Our target was a mannose-6-phosphate isomerase of the cupin superfamily from Pseudonocardia, possibly just one domain of the protein. The site was a patch of strands and loops, with charged side chains lying beside proline-containing turns. The binder was a nanobody, and we will number both chains sequentially rather than by an antibody scheme.

The target sequence: MDELVRGHDDGDPERWDDAVGGTLTFRALFGRTLTATSDLTAGVAEFAPGEHLAAHWHHAAEIYLVTAGHGTVRLGDDLLDVRAGSTVFVPGGRVHGVRNTGVTPLSVFYVLAADDVADVAYHFTGDDHGPG

The starting nanobody: QVQLVESGGGLVQAGGSLRLSCAASGYTDGILAMGWFRQAPGKEREGVAAMNLKNGLALYADSVKGRFTISRDKGKNTVYLQMDSLKPEDTATYYCAAAQWDGWRSFYMHWGQGTQVTVSS

This is the structural model for those sequences.
Amino acid sequence: MDELVRGHDDGDPERWDDAVGGTLTFRALFGRTLTATSDLTAGVAEFAPGEHLAAHWHHAAEIYLVTAGHGTVRLGDDLLDVRAGSTVFVPGGRVHGVRNTGVTPLSVFYVLAADDVADVAYHFTGDDHGPG
Amino acid sequence: QVQLVESGGGLVQAGGSLRLSCAASGYTDGILAMGWFRQAPGKEREGVAAMNLKNGLALYADSVKGRFTISRDKGKNTVYLQMDSLKPEDTATYYCAAAQWDGWRSFYMHWGQGTQVTVSS
């Protein structure tokens, strides 16, 4: 069914659990198999306290809207505090990452310039944080 | 399915300390984090502290940093909240909470029944 209006909590959740890329849950709201259009996929990523998506880049540009909670977004070399209502633009190729630094779940609505998340090649840098 | 049992609340004078505990039992597979929320009368429930159970990271609300410490028993689904330098503003019902991924929904939030903490001036 081609749904053009979806709720924040719609969609079938999937678990991202990767030793390099981090841990989170996400739900696609729009994309190749859900919507009759192309060029954009969107969904909701959710992070339990202390979960993260590690620093990475991809060719697709991305927008985040934080819908609940508090966290930190890496954008290039900057670490930026975000909270419900914060919106972030990630140019294609720009290194970025997200971590839930709060005590409640962090929810982020994302839009990617791609037909489906499966079409996006994620390049993890391995430089999430460190002593040096 | 998941049962959370809190203990340790009570009445204490300002500047004093209390230690809360919470044990999770039942179907505990998929619990990602455990933590504490509080709610004072007429106010919204607010997060106080949380611990990621995979990596052990402890996280705190700004209002309690340096005064409260969350910890856990290794190998168990039990968390503790050590509350030091208590202020009257900390008076609230404290709830244990657990975030669980059960394979069907993003997070199930499970809540204990709450334990009262009253800080007298």
């Amino acid at each position: 069914m081609d749904e053009l209006v979806r709720g924040h909590d719609d969609g079938d959740p999937e678990r991202w659990d990767d030793a390099v890329g981090g841990t989170l849950t996400f739900r696609a709201l729009f994309g190749r198999t859900l919507t009759a259009t192309s060029d954009l996929t969107a969904g909701v990523a959710e992070f339990a306290p202390g979960e993260h998506l590690a620093a990475h880049w991809h060719h697709a540009a991305e927008i985040y809207l934080v819908t609940a909670g508090h966290g930190t977004v890496r954008l290039g070399d900057d670490l930026l505090d975000v909270r419900a209502g914060s919106t972030v633009f990630v140019p294609g190729g720009r290194v970025h990452g997200v971590r839930n630094t709060g005590v409640t779940p962090l929810s982020v609505f994302y839009v990617l310039a791609a037909d489906d998340v499966a079409d996006v090649a994620y390049h993890f840098t391995g430089d999430d944080h460190g002593p040096g | 399915q998941v049962q959370l049992v809190e203990s340790g609340g009570g009445l204490v004078q300002a500047g004093g300390s209390l230690r809360l505990s919470c044990a999770a039992s039942g179907y505990t597979d998929g619990i990602l984090a455990m933590g504490w929320f509080r709610q004072a009368p007429g106010k919204e429930r607010e997060g106080v502290a949380a611990m990621n159970l995979k990596n052990g990271l402890a996280l705190y609300a700004d209002s309690v940093k340096g005064r409260f410490t969350i910890s856990r028993d290794k190998g168990k689904n039990t968390v503790y909240l050590q509350m030091d330098s208590l202020k009257p503003e900390d008076t609230a019902t404290y709830y244990c909470a657990a975030a669980q991924w059960d394979g069907w929904r993003s997070f199930y939030m499970h809540w204990g029944q709450g334990t009262q903490v009253t800080v007298s001036s």

All structures and binding effects here were computed, and none was measured in a laboratory. Each mutant was built on the best design so far, the parent, and compared with it. Residues being mutated are always the nanobody's, and the residues they touch are the target's.

## Mutant 1: CDR1 and CDR2

We began with A33->H, N52->H, K54->L and L59->F. In CDR1, A33 rested on target P49. In CDR2, N52 hydrogen-bonded to the P49 backbone and lay against G50, K54 formed a salt bridge with D17, and L59 covered P49, T101 and G102.

Predicted binding was greatly reduced, and no reliable complex emerged. Crowding around P49 and removal of the salt bridge were both plausible causes.

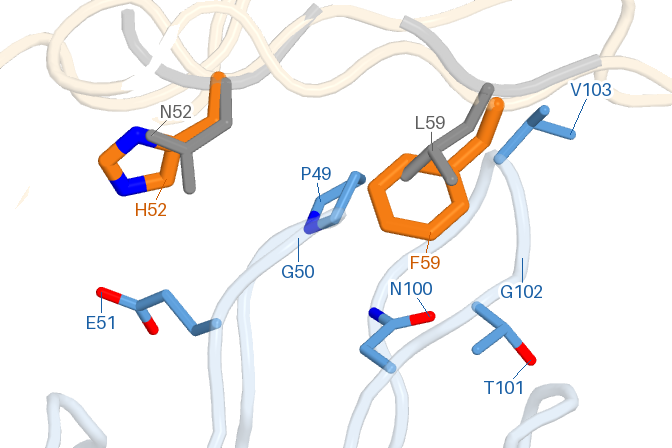
L59->F and N52->H overlaid on the parent's pose near target P49, G50 and T101, with old side chains gray, new ones orange and target residues blue. Here and below, any dashes link polar atoms that lie close in one sampled model; a bond that most other predictions lack is treated as absent in the text.

## Mutant 2: two asparagines

Next came N52->Q and N55->S in CDR2. N52 held the backbone of P49, while N55 only grazed G50.

These conservative mutations sharply reduced predicted binding, leaving the pose uncertain. Glutamine keeps the amide but adds a carbon, which may have spoiled the hydrogen-bond geometry, although the serine could also have contributed.

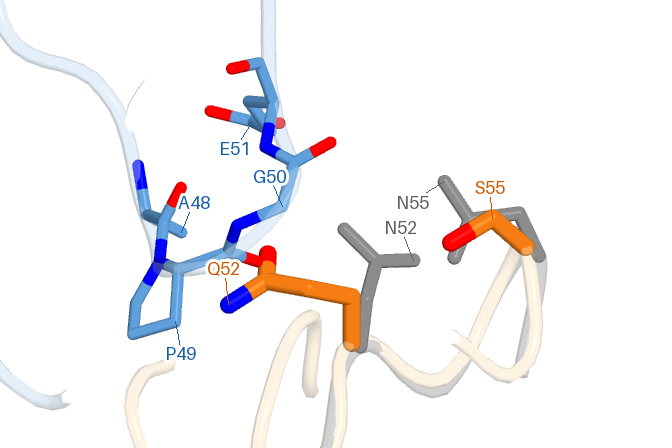
N52->Q and N55->S on the parent's pose, beside target P49 and G50.

## Mutant 3: positions 50 and 107

Here A50->P was paired with F107->L. A50, in CDR2, sat against P49 and V103, and F107, in CDR3, lay across E46, F47 and A48.

The result was a large reduction in predicted binding, with no dependable placement of the nanobody. Proline restricts the backbone and lacks an amide hydrogen, so it might have distorted the base of CDR2.

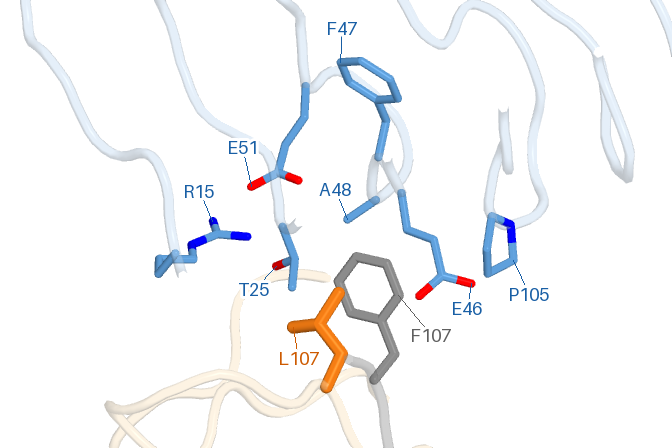
F107->L on the parent's pose, near target E46, F47 and A48.

## Mutant 4: two CDR3 aromatics

This mutant combined W101->Y with F107->L. The tryptophan had spread over P13, E14, R15 and T25, and the phenylalanine over E46 through A48.

Predicted binding improved, and this became the parent. Y101 kept P13, R15 and T25 but let go of E14, while L107 retained E46 and A48 and traded F47 for P105. Smaller side chains perhaps let CDR3 settle better, though neither mutation could be credited alone. Since leucine was tolerated here, A50->P became the likelier culprit in mutant 3.

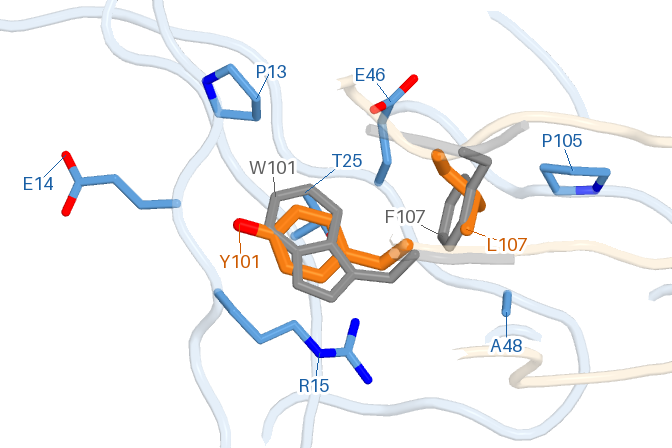
W101->Y and F107->L with target P13, R15, T25, E46, A48 and P105.

## Mutant 5: CDR2 and CDR3

The mutations were N52->L, A58->G, Y101->R and S106->R. A58 had no lasting contact, but N52 bonded to P49, Y101 leaned on P13, R15 and T25, and S106 hydrogen-bonded to R27 and E46.

Predicted binding was heavily reduced, and the complex could not be modelled with confidence. Leucine could not supply the asparagine's hydrogen bond, and arginine at 101 may have been repelled by target R15.

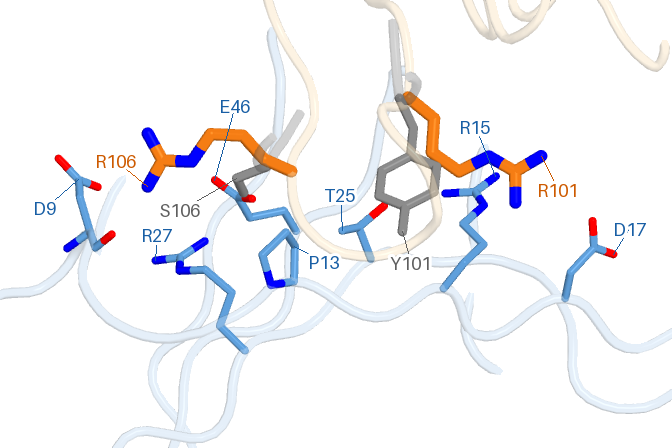
Y101->R and S106->R on the parent's pose, near target R15, R27 and E46.

## Mutant 6: positions 33 and 107

A33->R replaced the small residue on P49, and L107->M the leucine touching E46, A48 and P105.

Together they reduced predicted binding severely, with no trustworthy pose. Methionine is a fairly mild substitute for leucine, so suspicion fell more on fitting a long, charged arginine into an alanine's space.

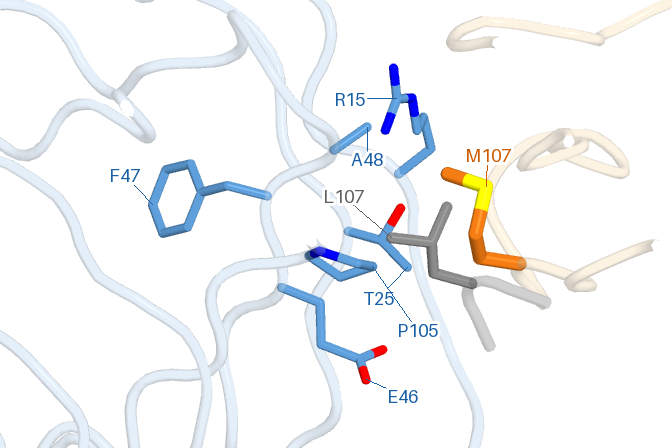
L107->M on the parent's pose, beside target E46, A48 and P105.

## Mutant 7: all three CDRs

Now we had A33->D, K54->R, Y101->T and L107->I. The original residues contacted, respectively, P49, D17, the patch around R15 and the patch around A48.

A steep reduction in predicted binding followed, and the pose was unresolved. Aspartate may have been costly to bury against proline, and threonine offered much less surface than tyrosine, but the causes could not be separated.

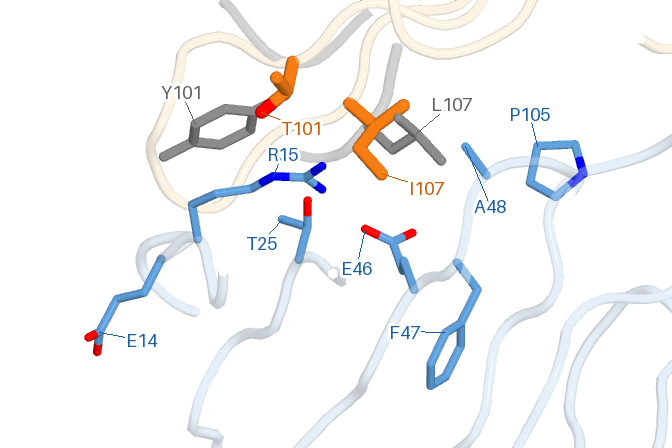
L107->I and Y101->T on the parent's pose, with target R15, T25 and A48.

## Mutant 8: positions 52 and 105

N52->L removed the amide bonded to the P49 backbone, and R105->G removed a CDR3 side chain that only brushed P13.

Predicted binding was much reduced, without a credible complex. Because R105 made so little contact, the missing hydrogen bond seemed the simpler explanation.

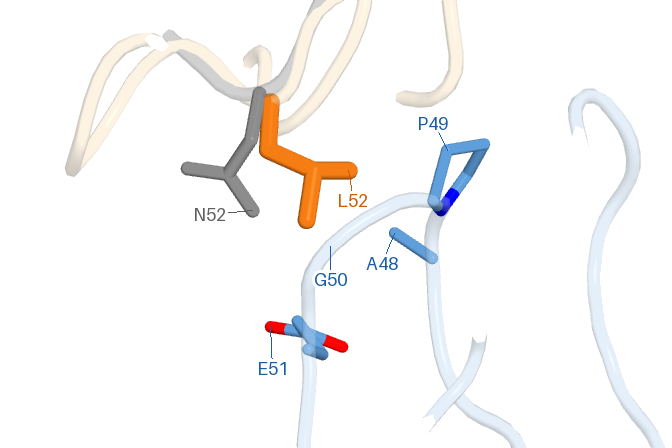
N52->L on the parent's pose, next to target P49 and G50.

## Mutant 9: across the interface

This set comprised L32->I, L59->F, S106->Y and M109->D. In CDR1, L32 touched R15 and A48. L59 covered P49, T101 and G102, S106 bonded to R27 and E46, and M109, in CDR3, rested on P105.

The set greatly reduced predicted binding and gave no secure pose. The new rings may have been too bulky, and aspartate was probably a poor partner for the nonpolar P105.

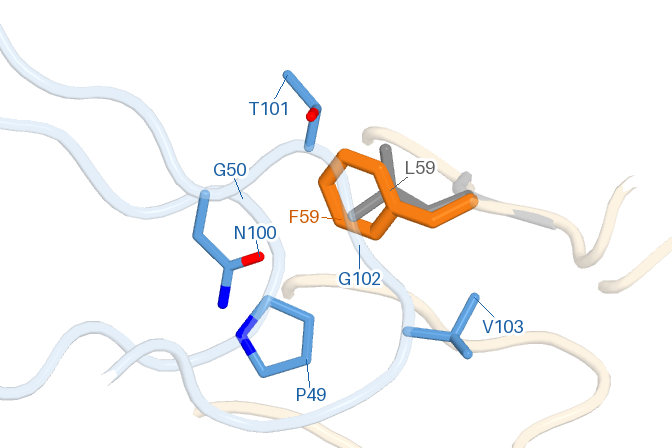
L59->F on the parent's pose, facing target P49, T101 and G102.

## Mutant 10: positions 59 and 101

L59->Y changed the leucine lying between P49 and the T101 loop, while Y101->Q changed the ring against P13, R15 and T25.

Predicted binding came out far reduced, with the nanobody's position in doubt. One mutation added a ring and the other removed one, so crowding at 59 or lost packing at 101 could have been responsible.

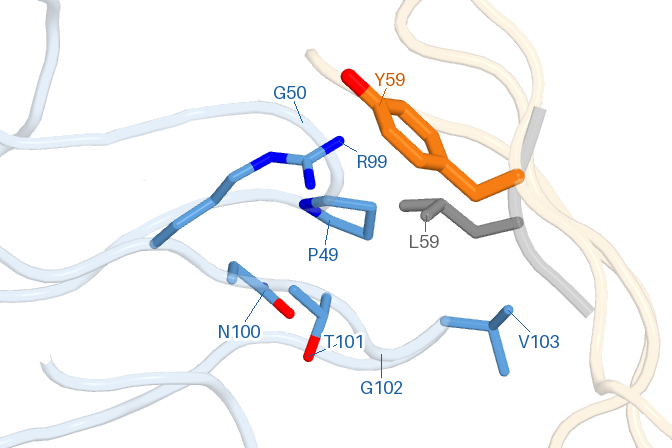
L59->Y with target P49, T101 and G102.

## Mutant 11: positions 59 and 106

With L59->N and S106->Y, we replaced the contact on P49, T101 and G102 and the serine bonded to R27 and E46.

The reduction in predicted binding was large, and no convincing pose appeared. Asparagine is close to leucine in size, so hydrophobic character may have mattered at 59, unless the tyrosine alone explained the loss.

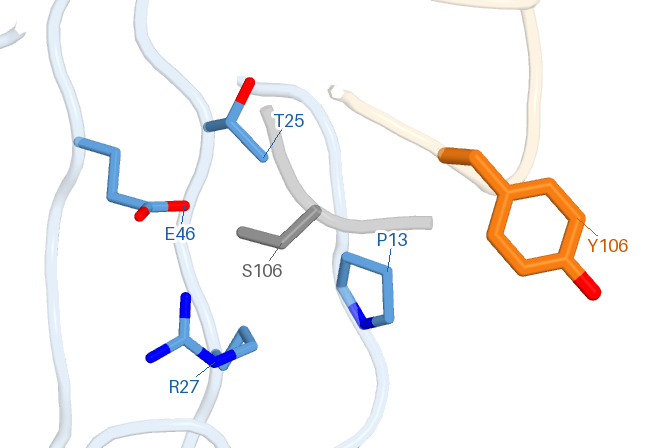
S106->Y on the parent's pose, near target R27 and E46.

## Mutant 12: positions 101 and 107

Y101->R exchanged the ring on P13, R15 and T25 for a positive charge. L107->I moved the branch point of the side chain touching E46, A48 and P105.

Predicted binding was strongly reduced. R101 formed a salt bridge with E51 but sat close to the like-charged R15, and I107 made no persistent contact. Elsewhere, nanobody L32 left R15 and N52 stopped packing against G50. The new salt bridge apparently could not offset the repulsion and lost packing.

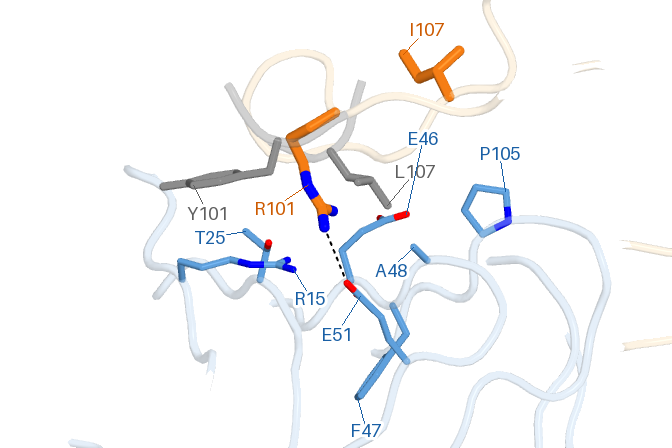
Y101->R and L107->I with target R15, E51 and A48.

## Mutant 13: positions 52 and 101

N52->L and Y101->R then appeared as a pair, replacing the hydrogen-bond partner of P49 and the ring beside R15.

They left predicted binding greatly reduced and the pose undetermined. This pair therefore sufficed for the kind of loss seen in mutant 5, without that mutant's changes at 58 and 106.

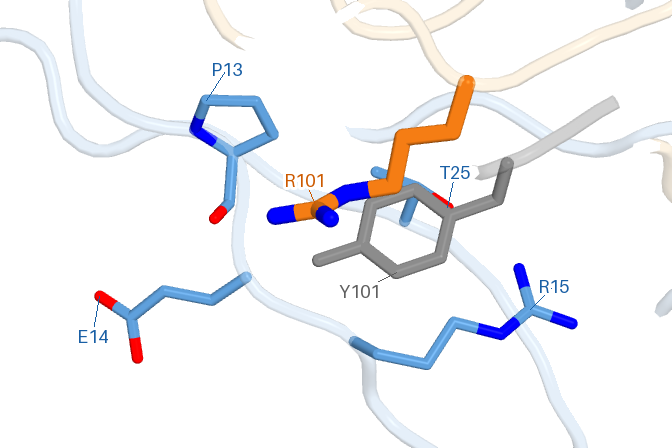
Y101->R among target P13, E14, R15 and T25.

## Mutant 14: positions 33 and 106

A33->F enlarged the residue on P49, and S106->W enlarged the one bonded to R27 and E46.

Predicted binding suffered a major reduction. F33 reached A48, P49 and P105, but W106 merely skimmed P13, and the serine's hydrogen bonds were gone. The pose shifted, pulling nanobody N52 off G50 and L59 off T101. The added bulk probably displaced the binder from contacts it already had.

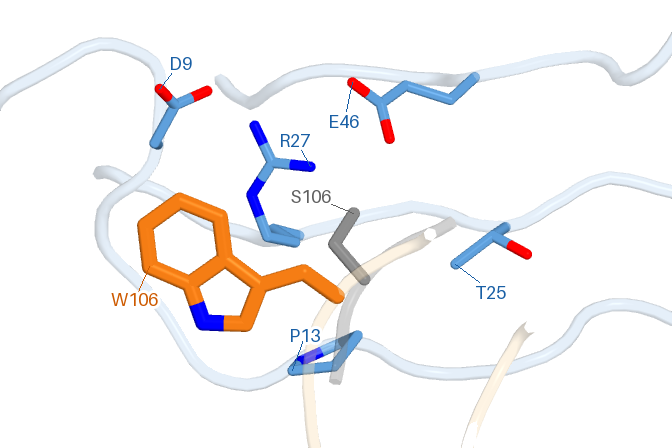
S106->W with target P13, R27 and E46.

## Mutant 15: along CDR3

The mutations here were A99->F, W104->S, R105->G and S106->R. A99 scarcely reached A48, W104 and R105 only grazed P13, and S106 bonded to R27 and E46.

Predicted binding was improved, giving a new parent. F99 packed against P49, T104 and P105, while S104 still just brushed P13. The G105 backbone hydrogen-bonded to T25, and R106 bonded to the backbones of D9 and G11, despite lying near the positive R27. Nanobody Y101 gained hydrogen bonds to R15 and E51 but lost its packing on T25, L32 moved from R15 to E51, and L107 released E46.

The phenylalanine plausibly filled spare room while glycine let the loop adjust, though no mutation was isolated. R105->G and S106->R had both appeared in poorer mutants, so a losing combination did not condemn every member.

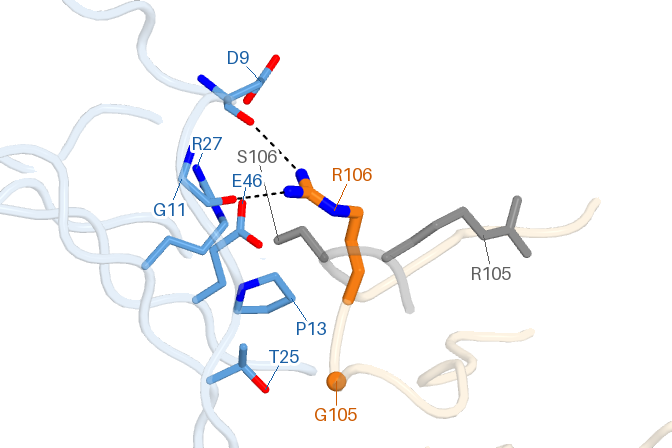
S106->R and R105->G with target D9, G11, T25 and R27.

## Mutant 16: positions 32 and 58

L32->S replaced a leucine now lying against A48 and E51, and A58->R changed a CDR2 residue with no stable contact.

The pair improved predicted binding and was kept. S32 hydrogen-bonded to E51, R58 found no steady partner, and nanobody L107 lost touch with P105. A hydroxyl probably suited the glutamate better than leucine had, although an indirect contribution from the arginine remained possible.

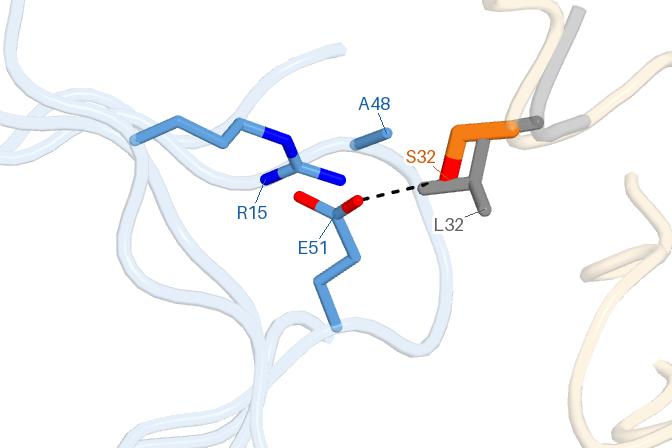
L32->S beside target R15, A48 and E51.

## What the target wanted

Mutant 16, which also carried the mutations of mutants 4 and 15, was the best design. Its modelled interface was confident, and its predicted binding was greatly improved over the start.

Its sequence: QVQLVESGGGLVQAGGSLRLSCAASGYTDGISAMGWFRQAPGKEREGVAAMNLKNGLRLYADSVKGRFTISRDKGKNTVYLQMDSLKPEDTATYYCAAFQYDGSGRLYMHWGQGTQVTVSS

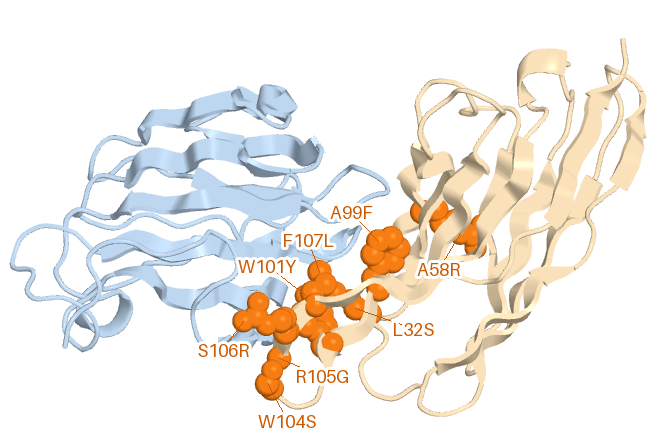
The whole final complex, with the target pale blue, the nanobody pale orange and side chains differing from the start as orange spheres.

The predictions favored a close, nonpolar fit around target P49 and the T101 to P105 loop. The nanobody supplied it with small A33 and A50, aliphatic L59, and aromatic F37 and F99, with L107 on neighboring A48 and M109 on P105. Around that core they favored well-placed polar groups: N52 and N55 on the backbone of P49 and G50, K54 at D17, S32 at E51, and Y101 bridging R15 and E51. Glycine at 105 and arginine at 106 secured T25 and the D9 to G11 loop.

As for what to avoid, the predictions disfavored mutants that enlarged position 33, put proline at 50, replaced N52 or L59, lost the ring at 101, or placed isoleucine or methionine at 107 or an aromatic at 106. Since every mutation came with others, these were patterns across combinations rather than proven single effects.